Designing an antibody against ThiS

How does an antibody hold a surface where oily side chains lie among charges, beside a glycine-rich tail that offers little but backbone? That is the problem posed by this site on ThiS, a bacterial thiamine biosynthesis protein. Every structure and binding outcome here is computed, and none is measured.

Target sequence: MIIVVNGKEVETSETGISIMGFINSKGLCPEQVVVEHNGQVVECEQWEQIKLQDNDHLEVLRFVGGG

Starting antibody Fv: VH: QVQLVQSGAELKKPGASVKLSCKASGYTFTVEALSWVKQATGQGLEWIGEIAPKFDLTYYNEKFKGRATLTADKSTSTAYMELRSLRSEDSAVYFCARDDVFEHETIWGTGTTVTVSS VL: DIQMTQSPSSLSASVGDRVTITCKASDHVKNNLAWYQQKPGQAPRLLISGASNLATGVPSRFSGSGTGKDYTLTISSLQPEDFATYYCQQDRSAPVTFGGGTKVEIK

Numbering runs sequentially along each chain. Antibody residues always carry the label heavy or light, and all others belong to the target. The starting design is our first current lead.

1. Q: Does heavy E50G weaken or strengthen the predicted grip? A: It weakens it, and the current lead stays. Heavy Glu50, in CDR-H2, rests against Phe63 and Val64 and hydrogen-bonds to the backbone of Val64 and Gly65. Glycine loses both bonds and hardly reaches Phe63, which also loses contact with heavy Ala52 and heavy Leu57. The glutamate probably pins the start of the target's tail.

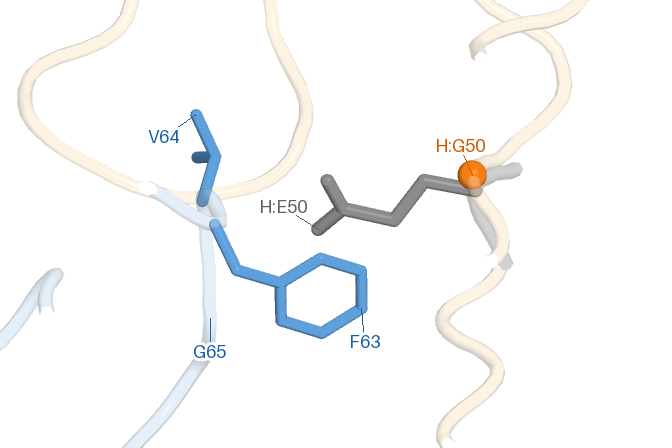
Heavy E50G beside Phe63, Val64 and Gly65, with the old side chain gray, the new orange and target residues blue. Here and below, any dashes link polar atoms that lie close in one sampled model; some don't hold up in repeat predictions, and the text doesn't count them.

2. Q: What does light D91Y/A94P do to modelled binding strength? A: It decreases it, so neither edit is kept. In CDR-L3, light Asp91 forms a salt bridge and a backbone hydrogen bond with Arg62. Tyrosine gives up both, along with the Val64 contact, and lies against Gly66 and Gly67 instead. Light Pro94 still meets Val64. The lost charge pair is a plausible cause, though the edits are not tested separately.

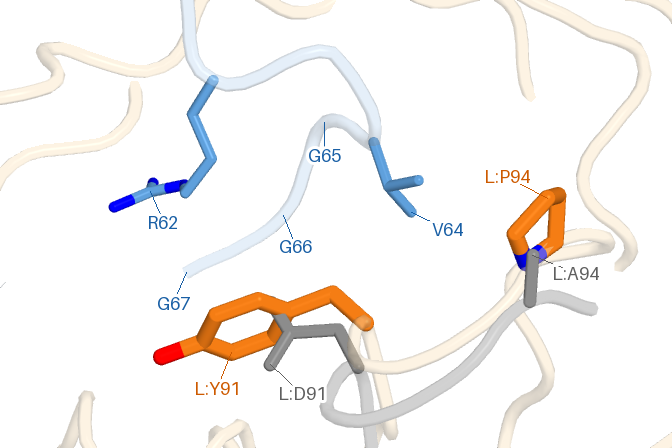
Light D91Y/A94P with target Arg62 and Val64 through Gly67.

3. Q: Plainly, does heavy L57P/V101P help or harm computed binding? A: It harms it, and the pair is dropped. Heavy Pro57 in CDR-H2 retains the Phe63 contact, and heavy Pro101 in CDR-H3 retains Leu28 and Arg62. The contacts do not explain the loss, although proline's rigid backbone may strain either loop.

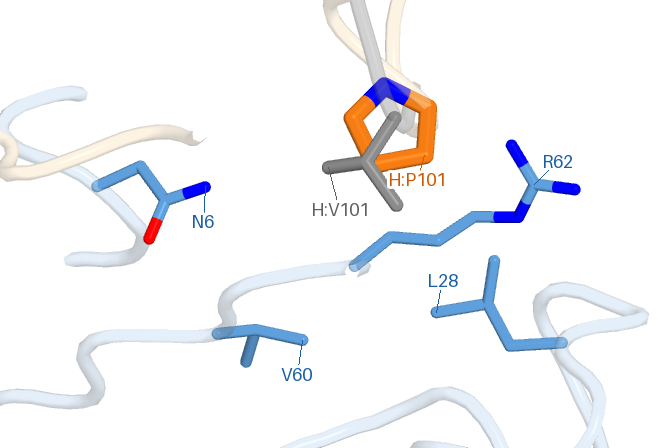
Heavy V101P with target Asn6, Leu28, Val60 and Arg62.

4. Q: What verdict does heavy E50L earn? A: Strongly unfavourable; predicted binding falls far below the current lead. Leucine touches Phe63 but cannot make glutamate's hydrogen bonds to Val64 and Gly65. The neighbouring contacts lost are the same as with glycine, so the larger penalty may come from placing a bulky, oily group against polar backbone.

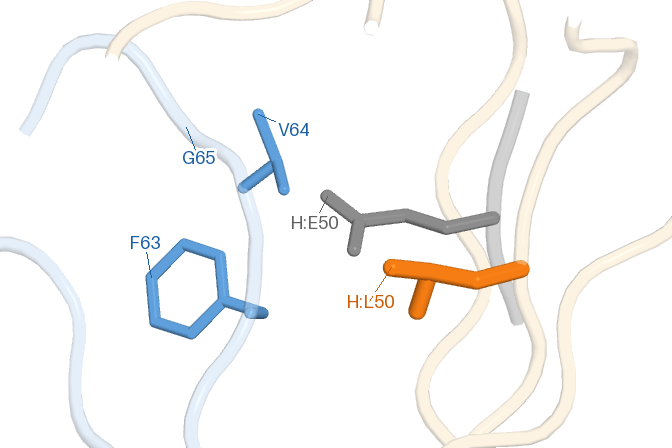
Heavy E50L with target Phe63, Val64 and Gly65.

5. Q: Does the heavy E50Y mutant show higher predicted affinity than the current lead? A: No, lower, so glutamate stays. Tyrosine preserves the Phe63 and Val64 packing and the bond to Val64, but loses the bond to Gly65. Heavy Ala52 and heavy Leu57 again leave Phe63. New light-chain contacts, including a backbone bond from light Ala94 to Gly65, apparently do not compensate.

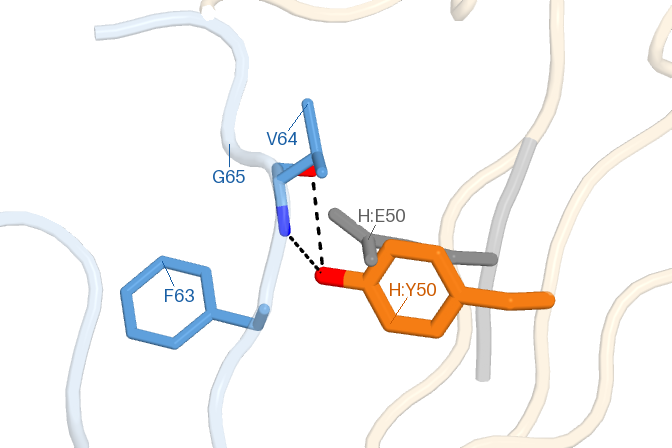
Heavy E50Y with target Phe63, Val64 and Gly65.

6. Q: If light R92Y/A94Q were built, would it beat the current lead? A: Probably not; it is predicted to fall far short and is set aside. In the current lead, the backbone of light Arg92 bonds to Gln32, and light Ala94 sits against Val64. This CDR-L3 mutant cannot be placed reliably on the target, so there are no new contacts to interpret.

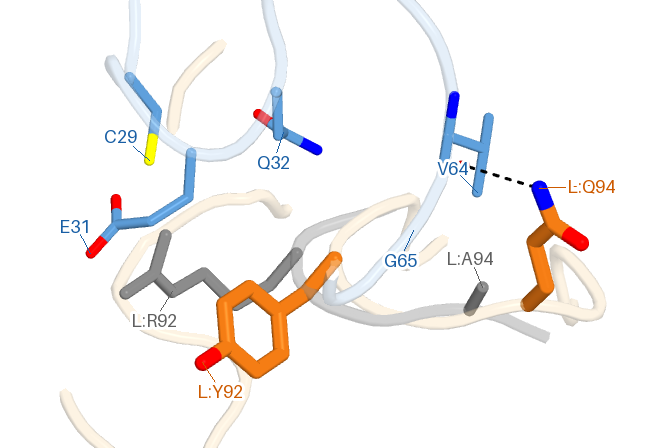
Light R92Y/A94Q with target Glu31, Gln32, Val64 and Gly65.

7. Q: Is the modelled grip tighter or looser with heavy E50D and light R92L? A: Looser, and both are discarded. Aspartate keeps the charge and the Phe63 contact but loses both backbone hydrogen bonds. Light Leu92 still bonds to Gln32 through its backbone, while light Ala94 leaves Val64. Being one carbon shorter may put aspartate out of reach, although the light edit could contribute.

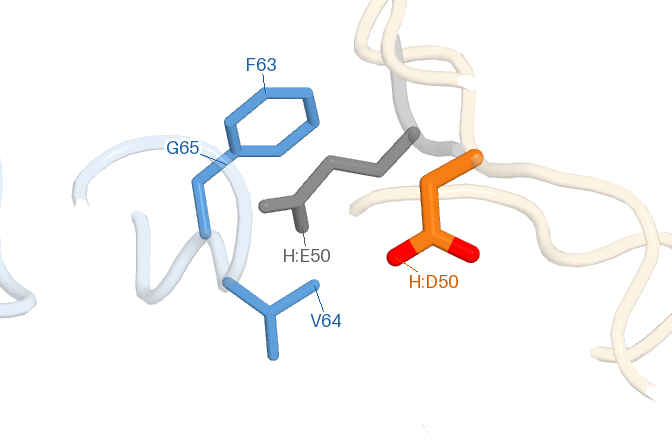
Heavy E50D with target Phe63, Val64 and Gly65.

8. Q: How does heavy L57M/Y59N affect computed binding strength? A: It is essentially unaffected, and the current lead stands. In CDR-H2, heavy Met57 keeps Phe63 and adds Val34, while heavy Asn59 keeps Phe63 and loses Gly65. The gain and loss may cancel, or neither may matter much.

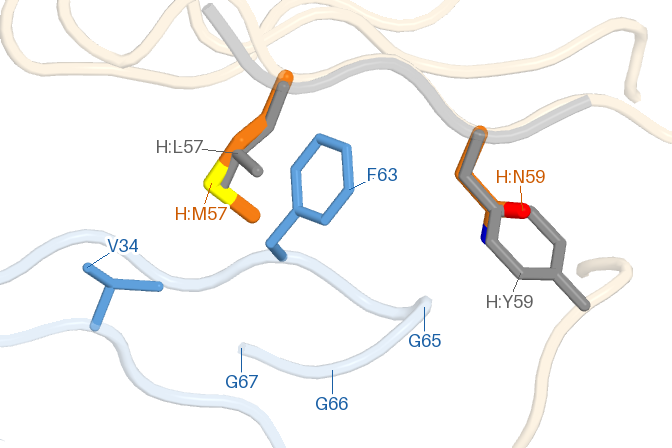
Heavy L57M/Y59N with target Val34, Phe63 and Gly65 through Gly67.

9. Q: Do heavy F55Y and light S93K help or harm predicted binding? A: They help, and both enter the current lead. Heavy Phe55, in CDR-H2, lies across Val34, Glu36, Val41 and Leu61. Tyrosine keeps all but Val41 and adds a hydrogen bond to Glu36, its hydroxyl suiting an acid beside an oily patch. Light position 93 only grazes Gln32 and Val64 before and after. Tyrosine is therefore the likelier contributor, but no mutant isolates it.

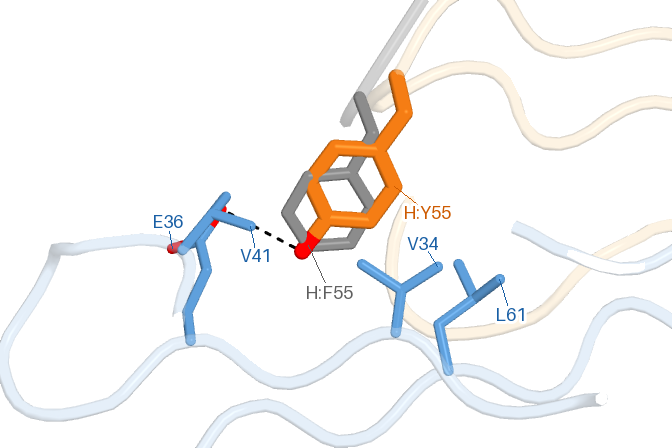
Heavy F55Y with target Val34, Glu36, Val41 and Leu61.

10. Q: What is the verdict on heavy E50Q with light A94Q? A: Very unfavourable; modelled binding drops sharply, and neither is kept. Heavy Gln50 retains the bond to Val64 but loses its packing there and the bond to Gly65. Light Gln94 still touches Val64 and adds a bond to its backbone, while light Asp91 loses its backbone bond to Arg62. Both mutants containing light A94Q fare very poorly, perhaps through crowding, but each carries another edit.

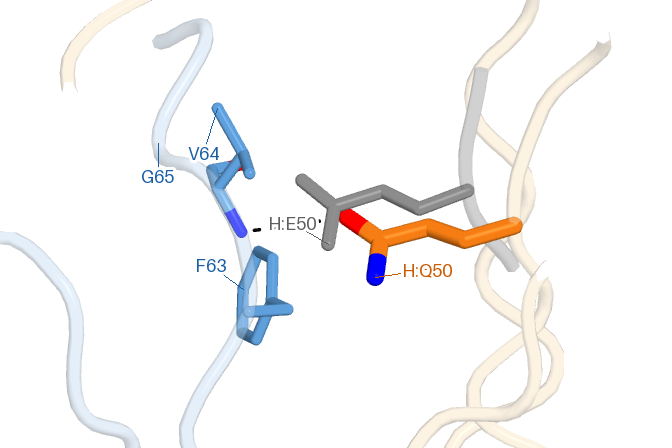
Heavy E50Q with target Phe63, Val64 and Gly65.

11. Q: Does heavy I51F raise predicted affinity above the current lead? A: No, it is comparable, and isoleucine stays. Either side chain at this CDR-H2 position only brushes Phe63. Heavy Ala33 gains a contact with that ring, to no evident benefit.

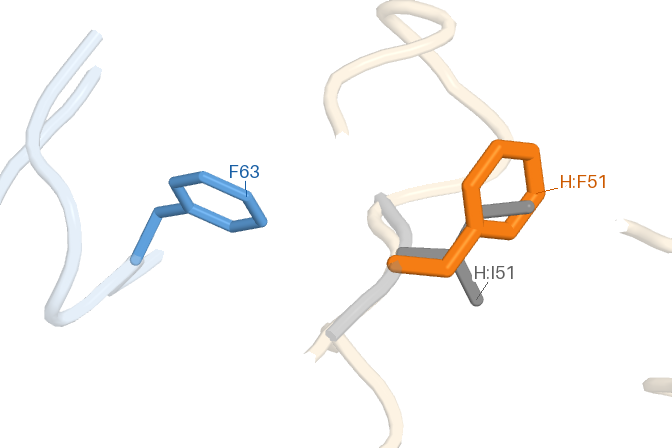
Heavy I51F with target Phe63.

12. Q: Would heavy K54R, once built, be expected to outbind the current lead? A: Most likely, yes, and it is carried forward. Heavy Lys54 in CDR-H2 forms a salt bridge with Glu36. Arginine preserves it and also lies against Glu59, while heavy Tyr55 trades packing against Glu36 for Val41. Arginine's broad, charged tip may fit these two acids better.

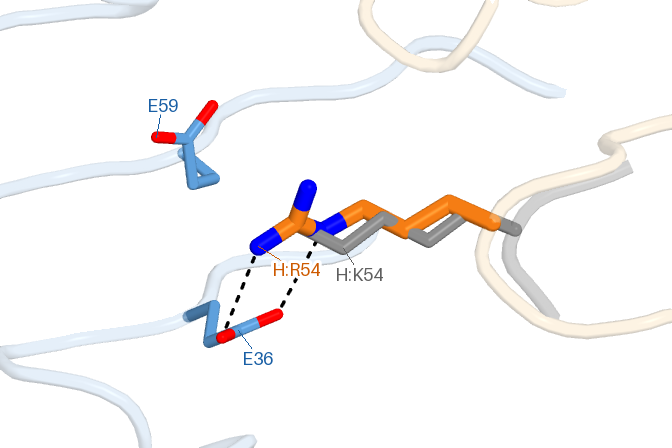
Heavy K54R with target Glu36 and Glu59.

13. Q: Does heavy V31R/T58I weaken or strengthen the computed grip? A: It strengthens it, and both join the current lead. Heavy Val31 in CDR-H1 simply touches Asn6. Arginine adds a hydrogen bond to that residue's backbone and a salt bridge with Glu59. Heavy position 58 in CDR-H2 scarcely meets Phe63 either way, and heavy Tyr55 regains its Glu36 packing. A longer polar side chain at heavy 31 plausibly helps, though the two edits cannot be separated.

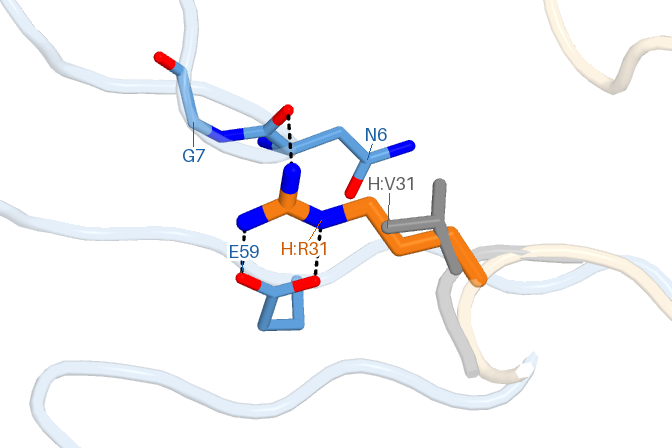
Heavy V31R with target Asn6, Gly7 and Glu59.

14. Q: What is the impact of heavy I51P/Y59L on predicted binding strength? A: It decreases greatly, and the current lead remains. Heavy Pro51 makes no lasting target contact, and heavy Leu59 keeps Phe63 and Gly65. The losses lie elsewhere: heavy Glu50 no longer bonds to Gly65, and light Asp91 and light Ala94 leave Val64. Proline may distort the backbone next to heavy Glu50, though leucine could share the blame.

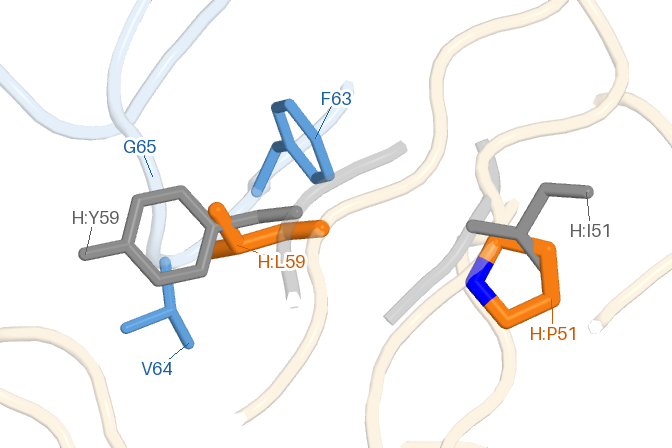
Heavy I51P/Y59L with target Phe63, Val64 and Gly65.

15. Q: Does heavy R31Q help or harm modelled binding? A: Neither, really, so arginine stays. Glutamine loses the Glu59 salt bridge and the Asn6 packing but keeps the hydrogen bond to the Asn6 backbone. The salt bridge thus seems dispensable, and any benefit from this position more likely lies in the shared bond.

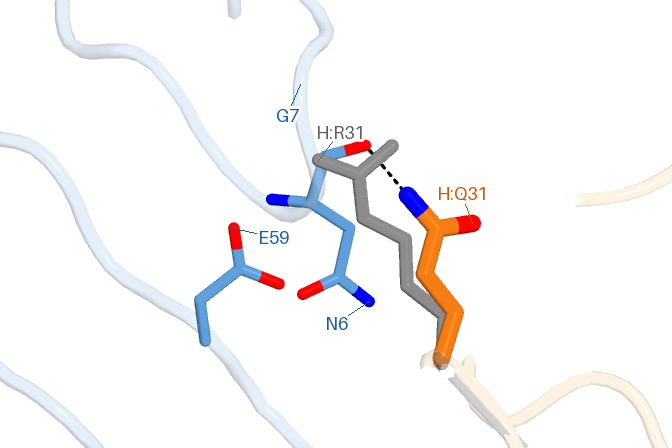
Heavy R31Q with target Asn6, Gly7 and Glu59.

The best design carries heavy V31R/K54R/F55Y/T58I and light S93K. It is predicted to bind far better than the start, with a confidently modelled interface.

Final sequence: VH: QVQLVQSGAELKKPGASVKLSCKASGYTFTREALSWVKQATGQGLEWIGEIAPRYDLIYYNEKFKGRATLTADKSTSTAYMELRSLRSEDSAVYFCARDDVFEHETIWGTGTTVTVSS VL: DIQMTQSPSSLSASVGDRVTITCKASDHVKNNLAWYQQKPGQAPRLLISGASNLATGVPSRFSGSGTGKDYTLTISSLQPEDFATYYCQQDRKAPVTFGGGTKVEIK

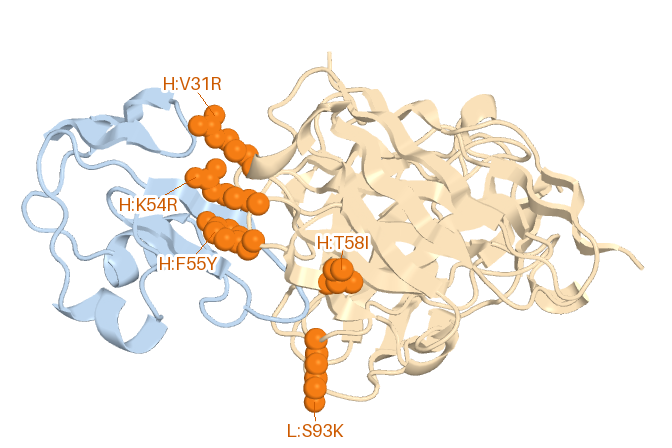
The whole final complex, with the target pale blue, the antibody pale orange and side chains that differ from the start as orange spheres.

What, then, does ThiS want from a binder? The predictions favour glutamate at heavy 50, where it bonds to the backbone of both Val64 and Gly65, as no tested replacement does. They favour arginine at heavy 54 beside Glu36 and Glu59. Less certainly, because these gains come from paired edits, they favour tyrosine at heavy 55 for Glu36 and its oily neighbours, and a long hydrogen-bonding side chain at heavy 31 for the Asn6 backbone.

The favoured model also pairs Arg62 with two acids, light Asp91 and heavy Asp99. It surrounds Phe63 with heavy Ala52, heavy Leu57 and heavy Tyr59, and Val64 with the small, nonpolar light Ala94 and light Val96. Heavy Val101 and heavy Phe102 cover the patch around Leu28. Several of these positions are never varied, so their importance is inferred from contacts alone.

The predictions argue most clearly against replacing heavy Glu50. On the evidence of paired edits, they also discourage removing the acid at light 91, enlarging light 94, and putting proline into these binding loops.